The target is the DUF3168 domain-containing protein from Aneurinibacillus aneurinilyticus.

Target sequence: MAYTSYIKKTKQRLLVVPAPPTEKNPISTIGVCTYFSGNPTNETFELTITLSEIVVSALGVKEEDAKKQIRDFIQSEYTWNMEAYKNLTFAKSLNRDKGVLQFGIITDVEESEEQ

Starting minibinder: SKIEAFEYPVKVENEILEKQGKEEIKKEIEKLSDNELTMKPIKVPASPESKKLMEKVLKEVKKRLNN

Co-folded model of the target and the binder:
């Protein structure tokens, strides 16, 4: 069962979704979703960055260490991307048709254990 | 794979938007107080790890939003 929560103040959604059943170890991906109309604005990106920093810190990564990496990753020009950071994997999906910017944090992957 | 691990949450979000639409989600959210965060299960395969992880994340987010 995946879990979702909505944040009224910023109009964002959090998701925690289990990996597909084909994964050897249980893994979960945290999604940070920020909604926008038309084109994404600076606020769309700033809201995503701020919540993503909080989520990453909840996973035990020092927020100060991760701030620049999270910001650069989310603000990049790619509409889809993925990169390793410490014991986590960051992912991004920007869907202009649906009006959602999603940042993903993949946890408990085999890579996070012994990379 | 890592790609599958992220494509699945993207798919879940797209299904929520497709079934509920942004207006229905907006109405649901307007019923919440400004400081209220809810944890709602959705219909996908689940794990105990996903529940614990969301609880951990919501605890920190709630703490930060109340500052």
């Amino acid at each position: 069962m995946a879990y979702t929560s909505y944040i009224k103040k910023t109009k964002q959604r959090l998701l925690v979704v289990p990996a597909p059943p084909t994964e050897k170890n249980p893994i979960s991906t945290i999604g940070v979703c920020t909604y926008f109309s038309g084109n994404p604005t600076n606020e769309t990106f700033e809201l995503t960055i701020t919540l993503s920093e909080i989520v990453v810190s909840a996973l035990g990564v020092k927020e100060e260490d991760a701030k620049k990496q999270i910001r650069d990753f989310i603000q990049s020009e790619y509409t889809w991307n993925m990169e390793a950071y410490k014991n986590l994997t960051f992912a991004k999906s920007l869907n202009r048709d649906k009006g959602v910017l999603q940042f993903g944090i993949i946890t408990d992957v085999e890579e996070s254990e012994e990379q | 794979s890592k790609i599958e691990a992220f494509e699945y949450p993207v798919k879940v979000e797209n299904e929520i938007l497709e079934k509920q639409g942004k207006e229905e989600i907006k109405k649901e959210i307007e019923k919440l107080s400004d400081n209220e965060l809810t944890m709602k299960p959705i219909k996908v395969p689940a794990s105990p790890e996903s529940k614990k992880l969301m609880e951990k994340v919501l605890k920190e987010v709630k703490k930060r939003l109340n500052n």

Nothing here was measured: every structure and every effect on binding is a computed prediction.

## Trial 1: L17Y + L53M

Binder Leu17 rests against target Tyr35 and Lys98, and binder Leu53 against target Val16 and Ile30. With both swaps, predicted binding is about the same, so the starting sequence remains the working design. Met53 reaches further, to target Ser28, Leu59 and Thr107, but Tyr17 only grazes Tyr35. Gain and loss may cancel.

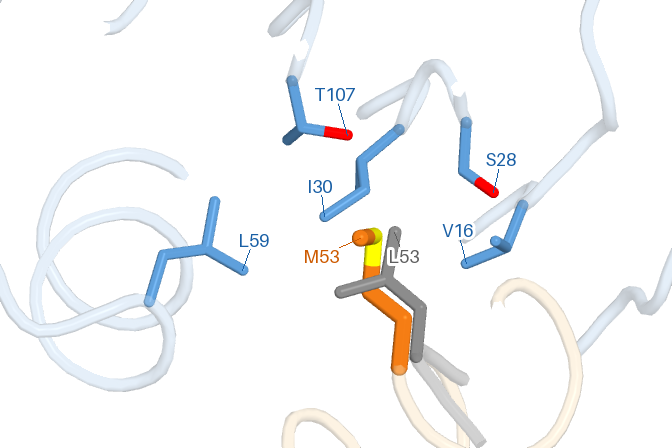
L53M with target Val16, Ile30 and Leu59; close-ups show the old side chain gray, the new orange and the target blue. Here and below, any dashes link polar atoms that lie close in one sampled model; the description keeps to bonds found in a majority of the models.

## Trial 2: P9W + R64E

Pro9, in the binder's first helix, touches target Val17 and Thr29. Arg64, in its third, meets target Ile54, hydrogen-bonds to Ser57 and forms a salt bridge with Glu63. The pair is predicted to bind more tightly and is carried forward. Trp9 spreads across target Leu15, Val17, Thr29, Gly31, Cys33 and Gln102, with backbone hydrogen bonds to Leu15 and Thr29, while Glu64 retains only Ile54. The broad ring covering these strands is the likelier cause, though neither swap is tested alone.

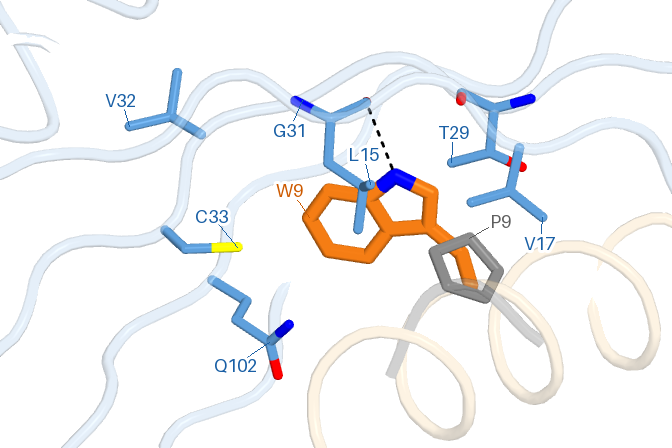
P9W with target Leu15, Val17, Thr29 and Gly31.

## Trial 3: F6K + P45L

Binder Phe6 nestles among target residues including Trp80, Met82, Ala91 and Ile106. Binder Pro45 touches target Pro21 and shares a backbone hydrogen bond with Met1. The variant is predicted to bind more weakly and is dropped. The model cannot place it reliably, so its contacts are unknown, but a charged lysine would plausibly suit this largely nonpolar patch poorly.

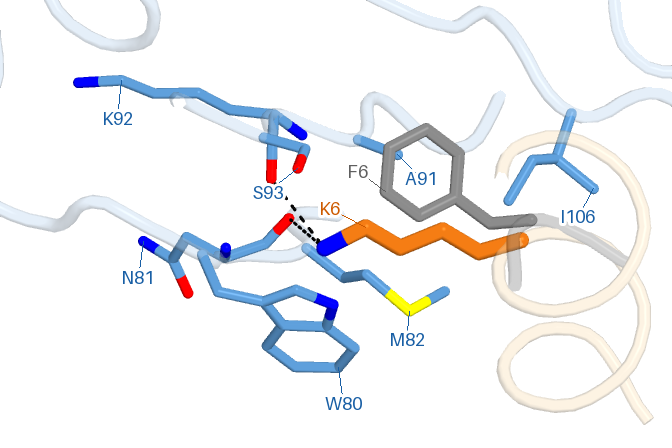
F6K with target Trp80, Met82, Ala91 and Ile106.

## Trial 4: K2R + K40R

Binder Lys2 hydrogen-bonds to target Thr89 and touches Ile106, while binder Lys40 pairs its backbone with target Thr4. Predicted binding hardly moves, and the lysines stay. Arg2 adds a salt bridge to target Asp108, perhaps worth little so near solvent. Arg40 keeps the backbone bond, which needs no particular side chain.

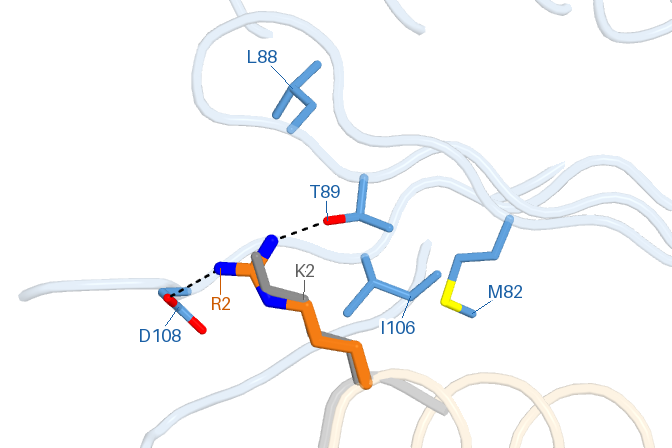
K2R with target Thr89, Ile106 and Asp108.

## Trial 5: K2R + K26L + K40R

The same arginine swaps return alongside one at binder Lys26, which has no lasting contact with the target. This combination is predicted to bind more tightly and becomes the working design. Leu26 lies against target Lys11, and Arg2 now also hydrogen-bonds to the backbone of target Asn87 and Ile106. Comparison with trial 4 points to K26L, at least with the arginines present. Leucine probably suits the nonpolar stem of Lys11 and removes a like charge nearby.

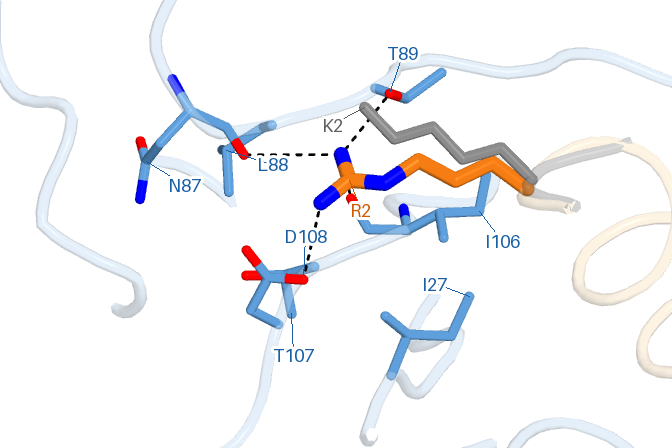
K2R with target Asn87, Thr89, Ile106 and Asp108.

## Trial 6: K22E + I29M

Binder Lys22 touches target Tyr35 and hydrogen-bonds to the backbone of Phe36, Lys98 and Gly99. Binder Ile29 sits against target Tyr6, Lys8 and Lys11. Weaker binding is predicted, so both swaps are discarded. Glu22 loses its hold, as expected of a side chain that cannot donate hydrogen bonds to backbone carbonyls, and Met29 keeps only Tyr6. Either loss could matter.

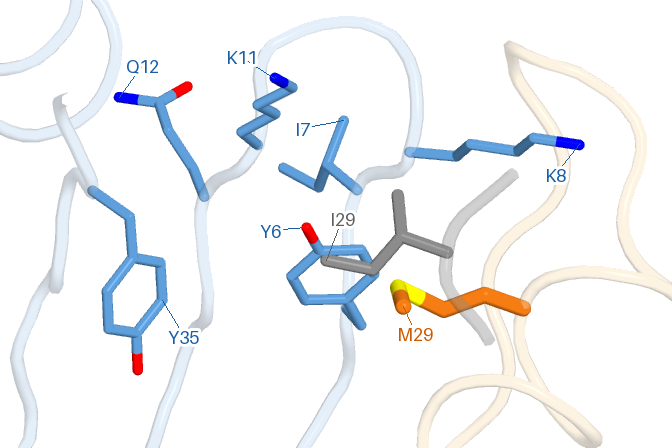
I29M with target Tyr6, Lys8 and Lys11.

## Trial 7: M39W

Met39, in a binder loop, leans on target Tyr3. The swap leaves predicted binding essentially unchanged and is not kept. Trp39 also meets only Tyr3, suggesting that its extra bulk finds nothing more to cover.

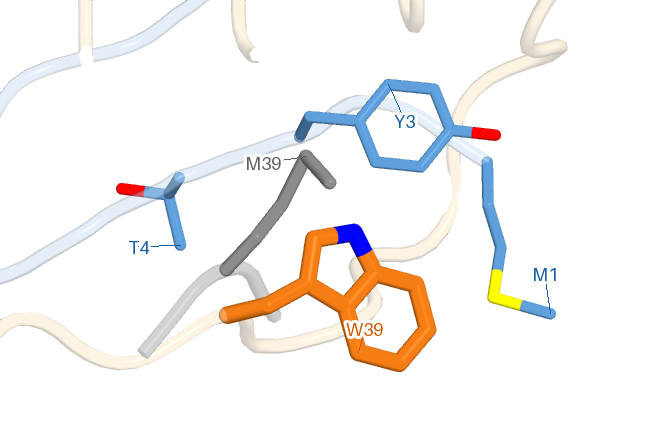
M39W with target Met1, Tyr3 and Thr4.

## Trial 8: W9L + V12W + L26W

Binder Trp9 covers target strands from Leu15 across to Gly104, Val12 touches target Val17, and Leu26 touches target Lys11. This set is predicted to bind more weakly, and the working design stands. Leu9 loses the hydrogen bond to target Leu15 and the reach to Cys33 and Gln102 through Gly104. Trp12 finds no new partner, while Trp26 adds target Tyr35. Shrinking position 9 is the likeliest cost, consistent with trial 2.

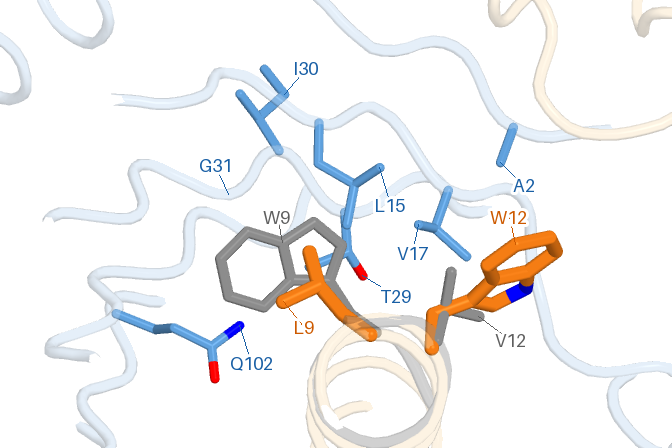
W9L + V12W with target Leu15, Val17, Thr29 and Gly31.

## Trial 9: A46V

Ala46, in the loop before the binder's third helix, touches target Met1. The prediction is much the same with valine, so alanine stays. Val46 contacts target Tyr3 instead, apparently an even trade.

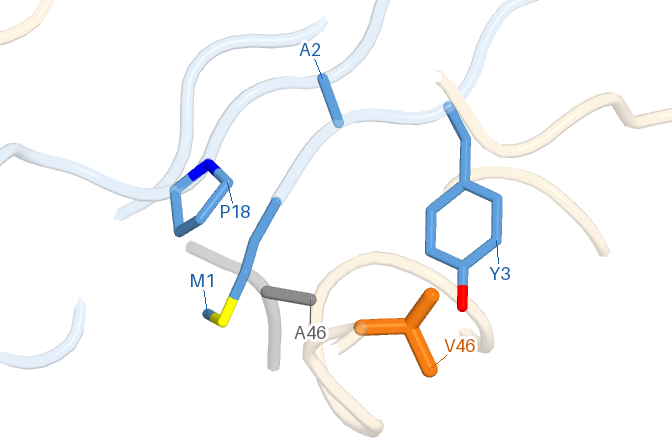
A46V with target Met1 and Tyr3.

## Trial 10: I25Y + V61A

Binder Ile25 contacts target Tyr6 and Tyr35, and binder Val61 contacts target Leu14 and Leu51. Together the swaps are predicted to bind more weakly and are set aside. Tyr25 leaves both tyrosines to hydrogen-bond with target Arg13, while Ala61 only brushes Ile7, Leu51 and Ile54. Both changes give up nonpolar packing, which may explain the decline.

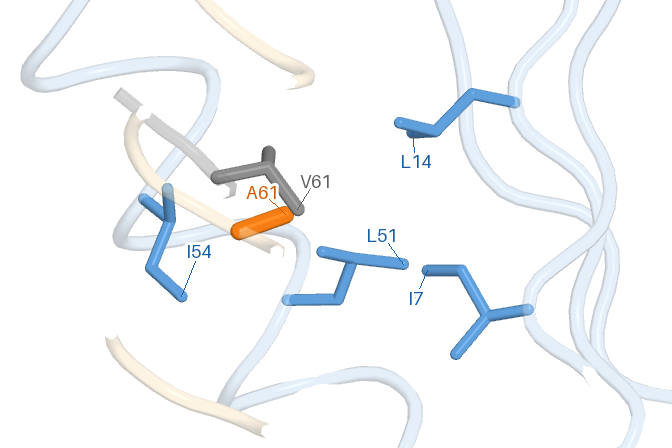
V61A with target Ile7, Leu14, Leu51 and Ile54.

## Trial 11: R2K + V10K + P45G

Binder Arg2 bonds to target Asn87, Thr89, Ile106 and Asp108. Binder Val10 skims target Ser93 and Gln102, and Pro45 skims Met1, Ala2 and Pro18. The model predicts weaker binding, and none of the swaps is kept. Lys2 loses the salt bridge and backbone bonds, although Lys10 hydrogen-bonds to target Ser93 and Gly45 to Met1. Because arginine made little difference in trial 4, a buried charge at 10 or a looser loop at 45 may also be responsible.

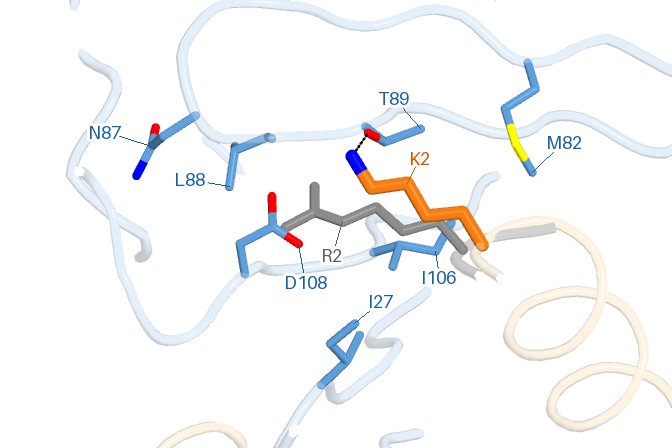
R2K with target Asn87, Thr89, Ile106 and Asp108.

## Trial 12: Y8F

Tyr8, in the binder's first helix, lies against target Val17 and Pro20. Phenylalanine is predicted to bind more tightly and joins the working design. Phe8 has the same partners, so its contacts do not explain the gain. Possibly this nonpolar spot prefers a ring without a hydroxyl to shed water from.

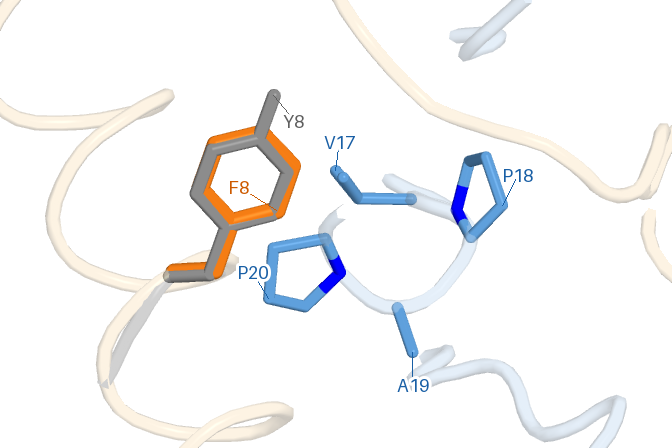
Y8F with target Val17, Pro18, Ala19 and Pro20.

## Trial 13: E13Y + N14E

Binder Glu13 forms a salt bridge with target Arg13 and a hydrogen bond with Tyr35, while binder Asn14 touches target Lys98. This variant is predicted to bind far more weakly and is rejected. Tyr13 abandons those partners for target Leu15, Val17, Gly31 and Gln102, and Glu14 makes no lasting contact. The lost polar bonds probably matter, and the tyrosine may also intrude on the surface used by binder Trp9.

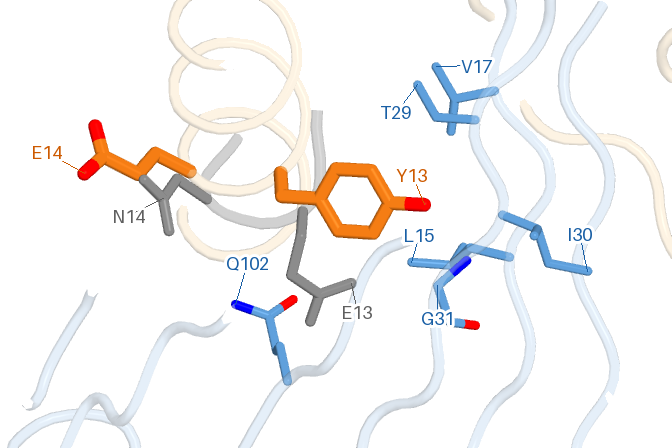
E13Y + N14E with target Leu15, Val17, Gly31 and Gln102, the old binder overlaid on the new pose.

## Trial 14: P41A

Pro41, in the binder's short strand, contacts target Met1 and Tyr3. With alanine the design is predicted to bind more weakly, so proline remains. Ala41 reaches only Tyr3. Proline's ring likely supplies both packing and rigidity between the residues that pair with the target's strand.

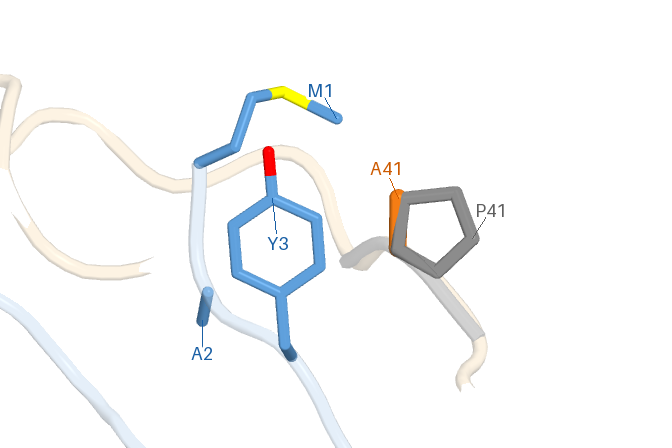
P41A with target Met1, Ala2 and Tyr3.

## Trial 15: E7L + A46G

Binder Glu7 has no persistent target partner, and binder Ala46 now touches target Pro18. Tighter binding is predicted, and both swaps enter the working design. Leu7 only grazes target Trp80, and Gly46 only grazes Met1, which explains little. Removing a charge near Trp80 or letting the loop relax might help, but the effects cannot be separated.

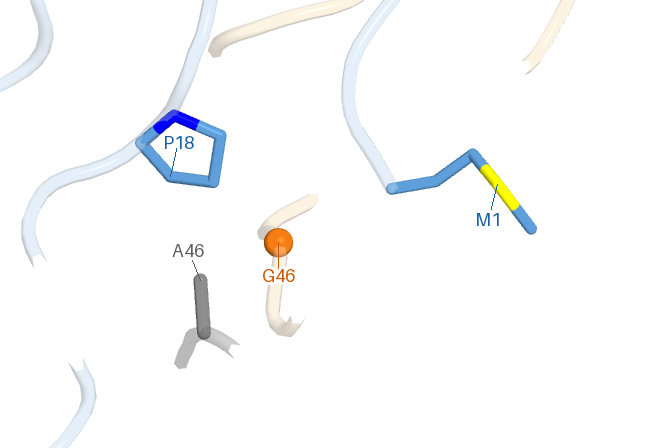
A46G with target Met1 and Pro18, the old binder overlaid on the new pose.

## Trial 16: F8W + L17Q + I42M

Binder Phe8 touches target Val17, Ala19 and Pro20, and Leu17 touches target Tyr35 and Lys98. Binder Ile42 pairs its backbone with target Ala2 and contacts Thr4. The result is predicted to bind far more weakly, leaving the working design unchanged. Trp8 retains only Pro20 and Gln17 only Lys98, although Met42 adds target Tyr3 and Leu15. The first helix may be losing its fit, but no swap can be singled out.

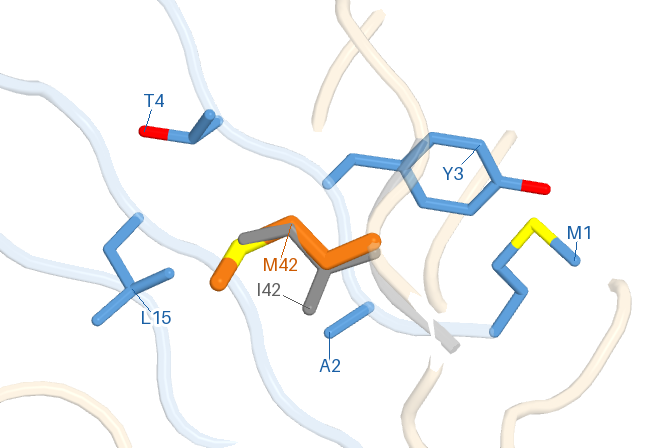
I42M with target Ala2, Tyr3, Thr4 and Leu15.

## What the target wants

The best design comes from trial 15. It carries K2R + E7L + Y8F + P9W + K26L + K40R + A46G + R64E and is predicted to bind far more tightly than the start.

Final minibinder: SRIEAFLFWVKVENEILEKQGKEEILKEIEKLSDNELTMRPIKVPGSPESKKLMEKVLKEVKKELNN

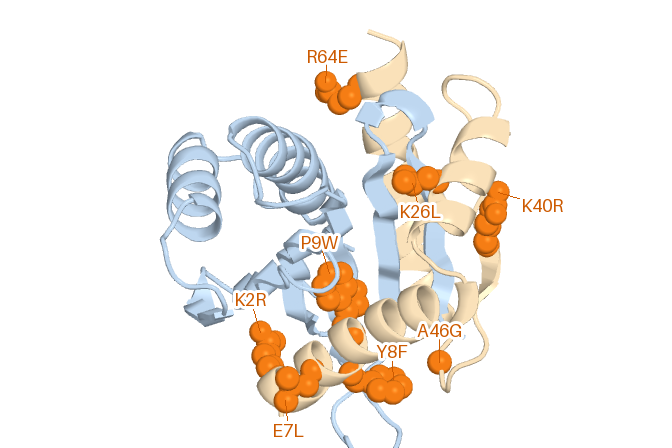
The final complex, with the target pale blue, the binder pale orange and side chains that differ from the start as orange spheres.

The predictions favor a first helix that lays aromatic rings on the target's strands: Phe6 by target Trp80 and Ile106, Phe8 by Val17 and Pro20, and Trp9 across Leu15, Thr29 and Gly31. They favor keeping binder Glu13 opposite target Arg13 and Tyr35, and binder Lys22 beside the backbone of target Lys98 and Gly99. Aliphatic side chains suit binder positions 25, 26, 29 and 61, and Pro41 suits the strand paired with target Ala2 and Thr4. The clearest evidence is for Phe8, Leu26 and Pro41, since the rest comes from combined swaps.

Changes to avoid, on the same predictions, include a charge at binder position 6, smaller side chains at 9, 41 or 61, and the loss of polar partners at 13 or 22. Extra bulk at 39 or 46 brings no predicted benefit.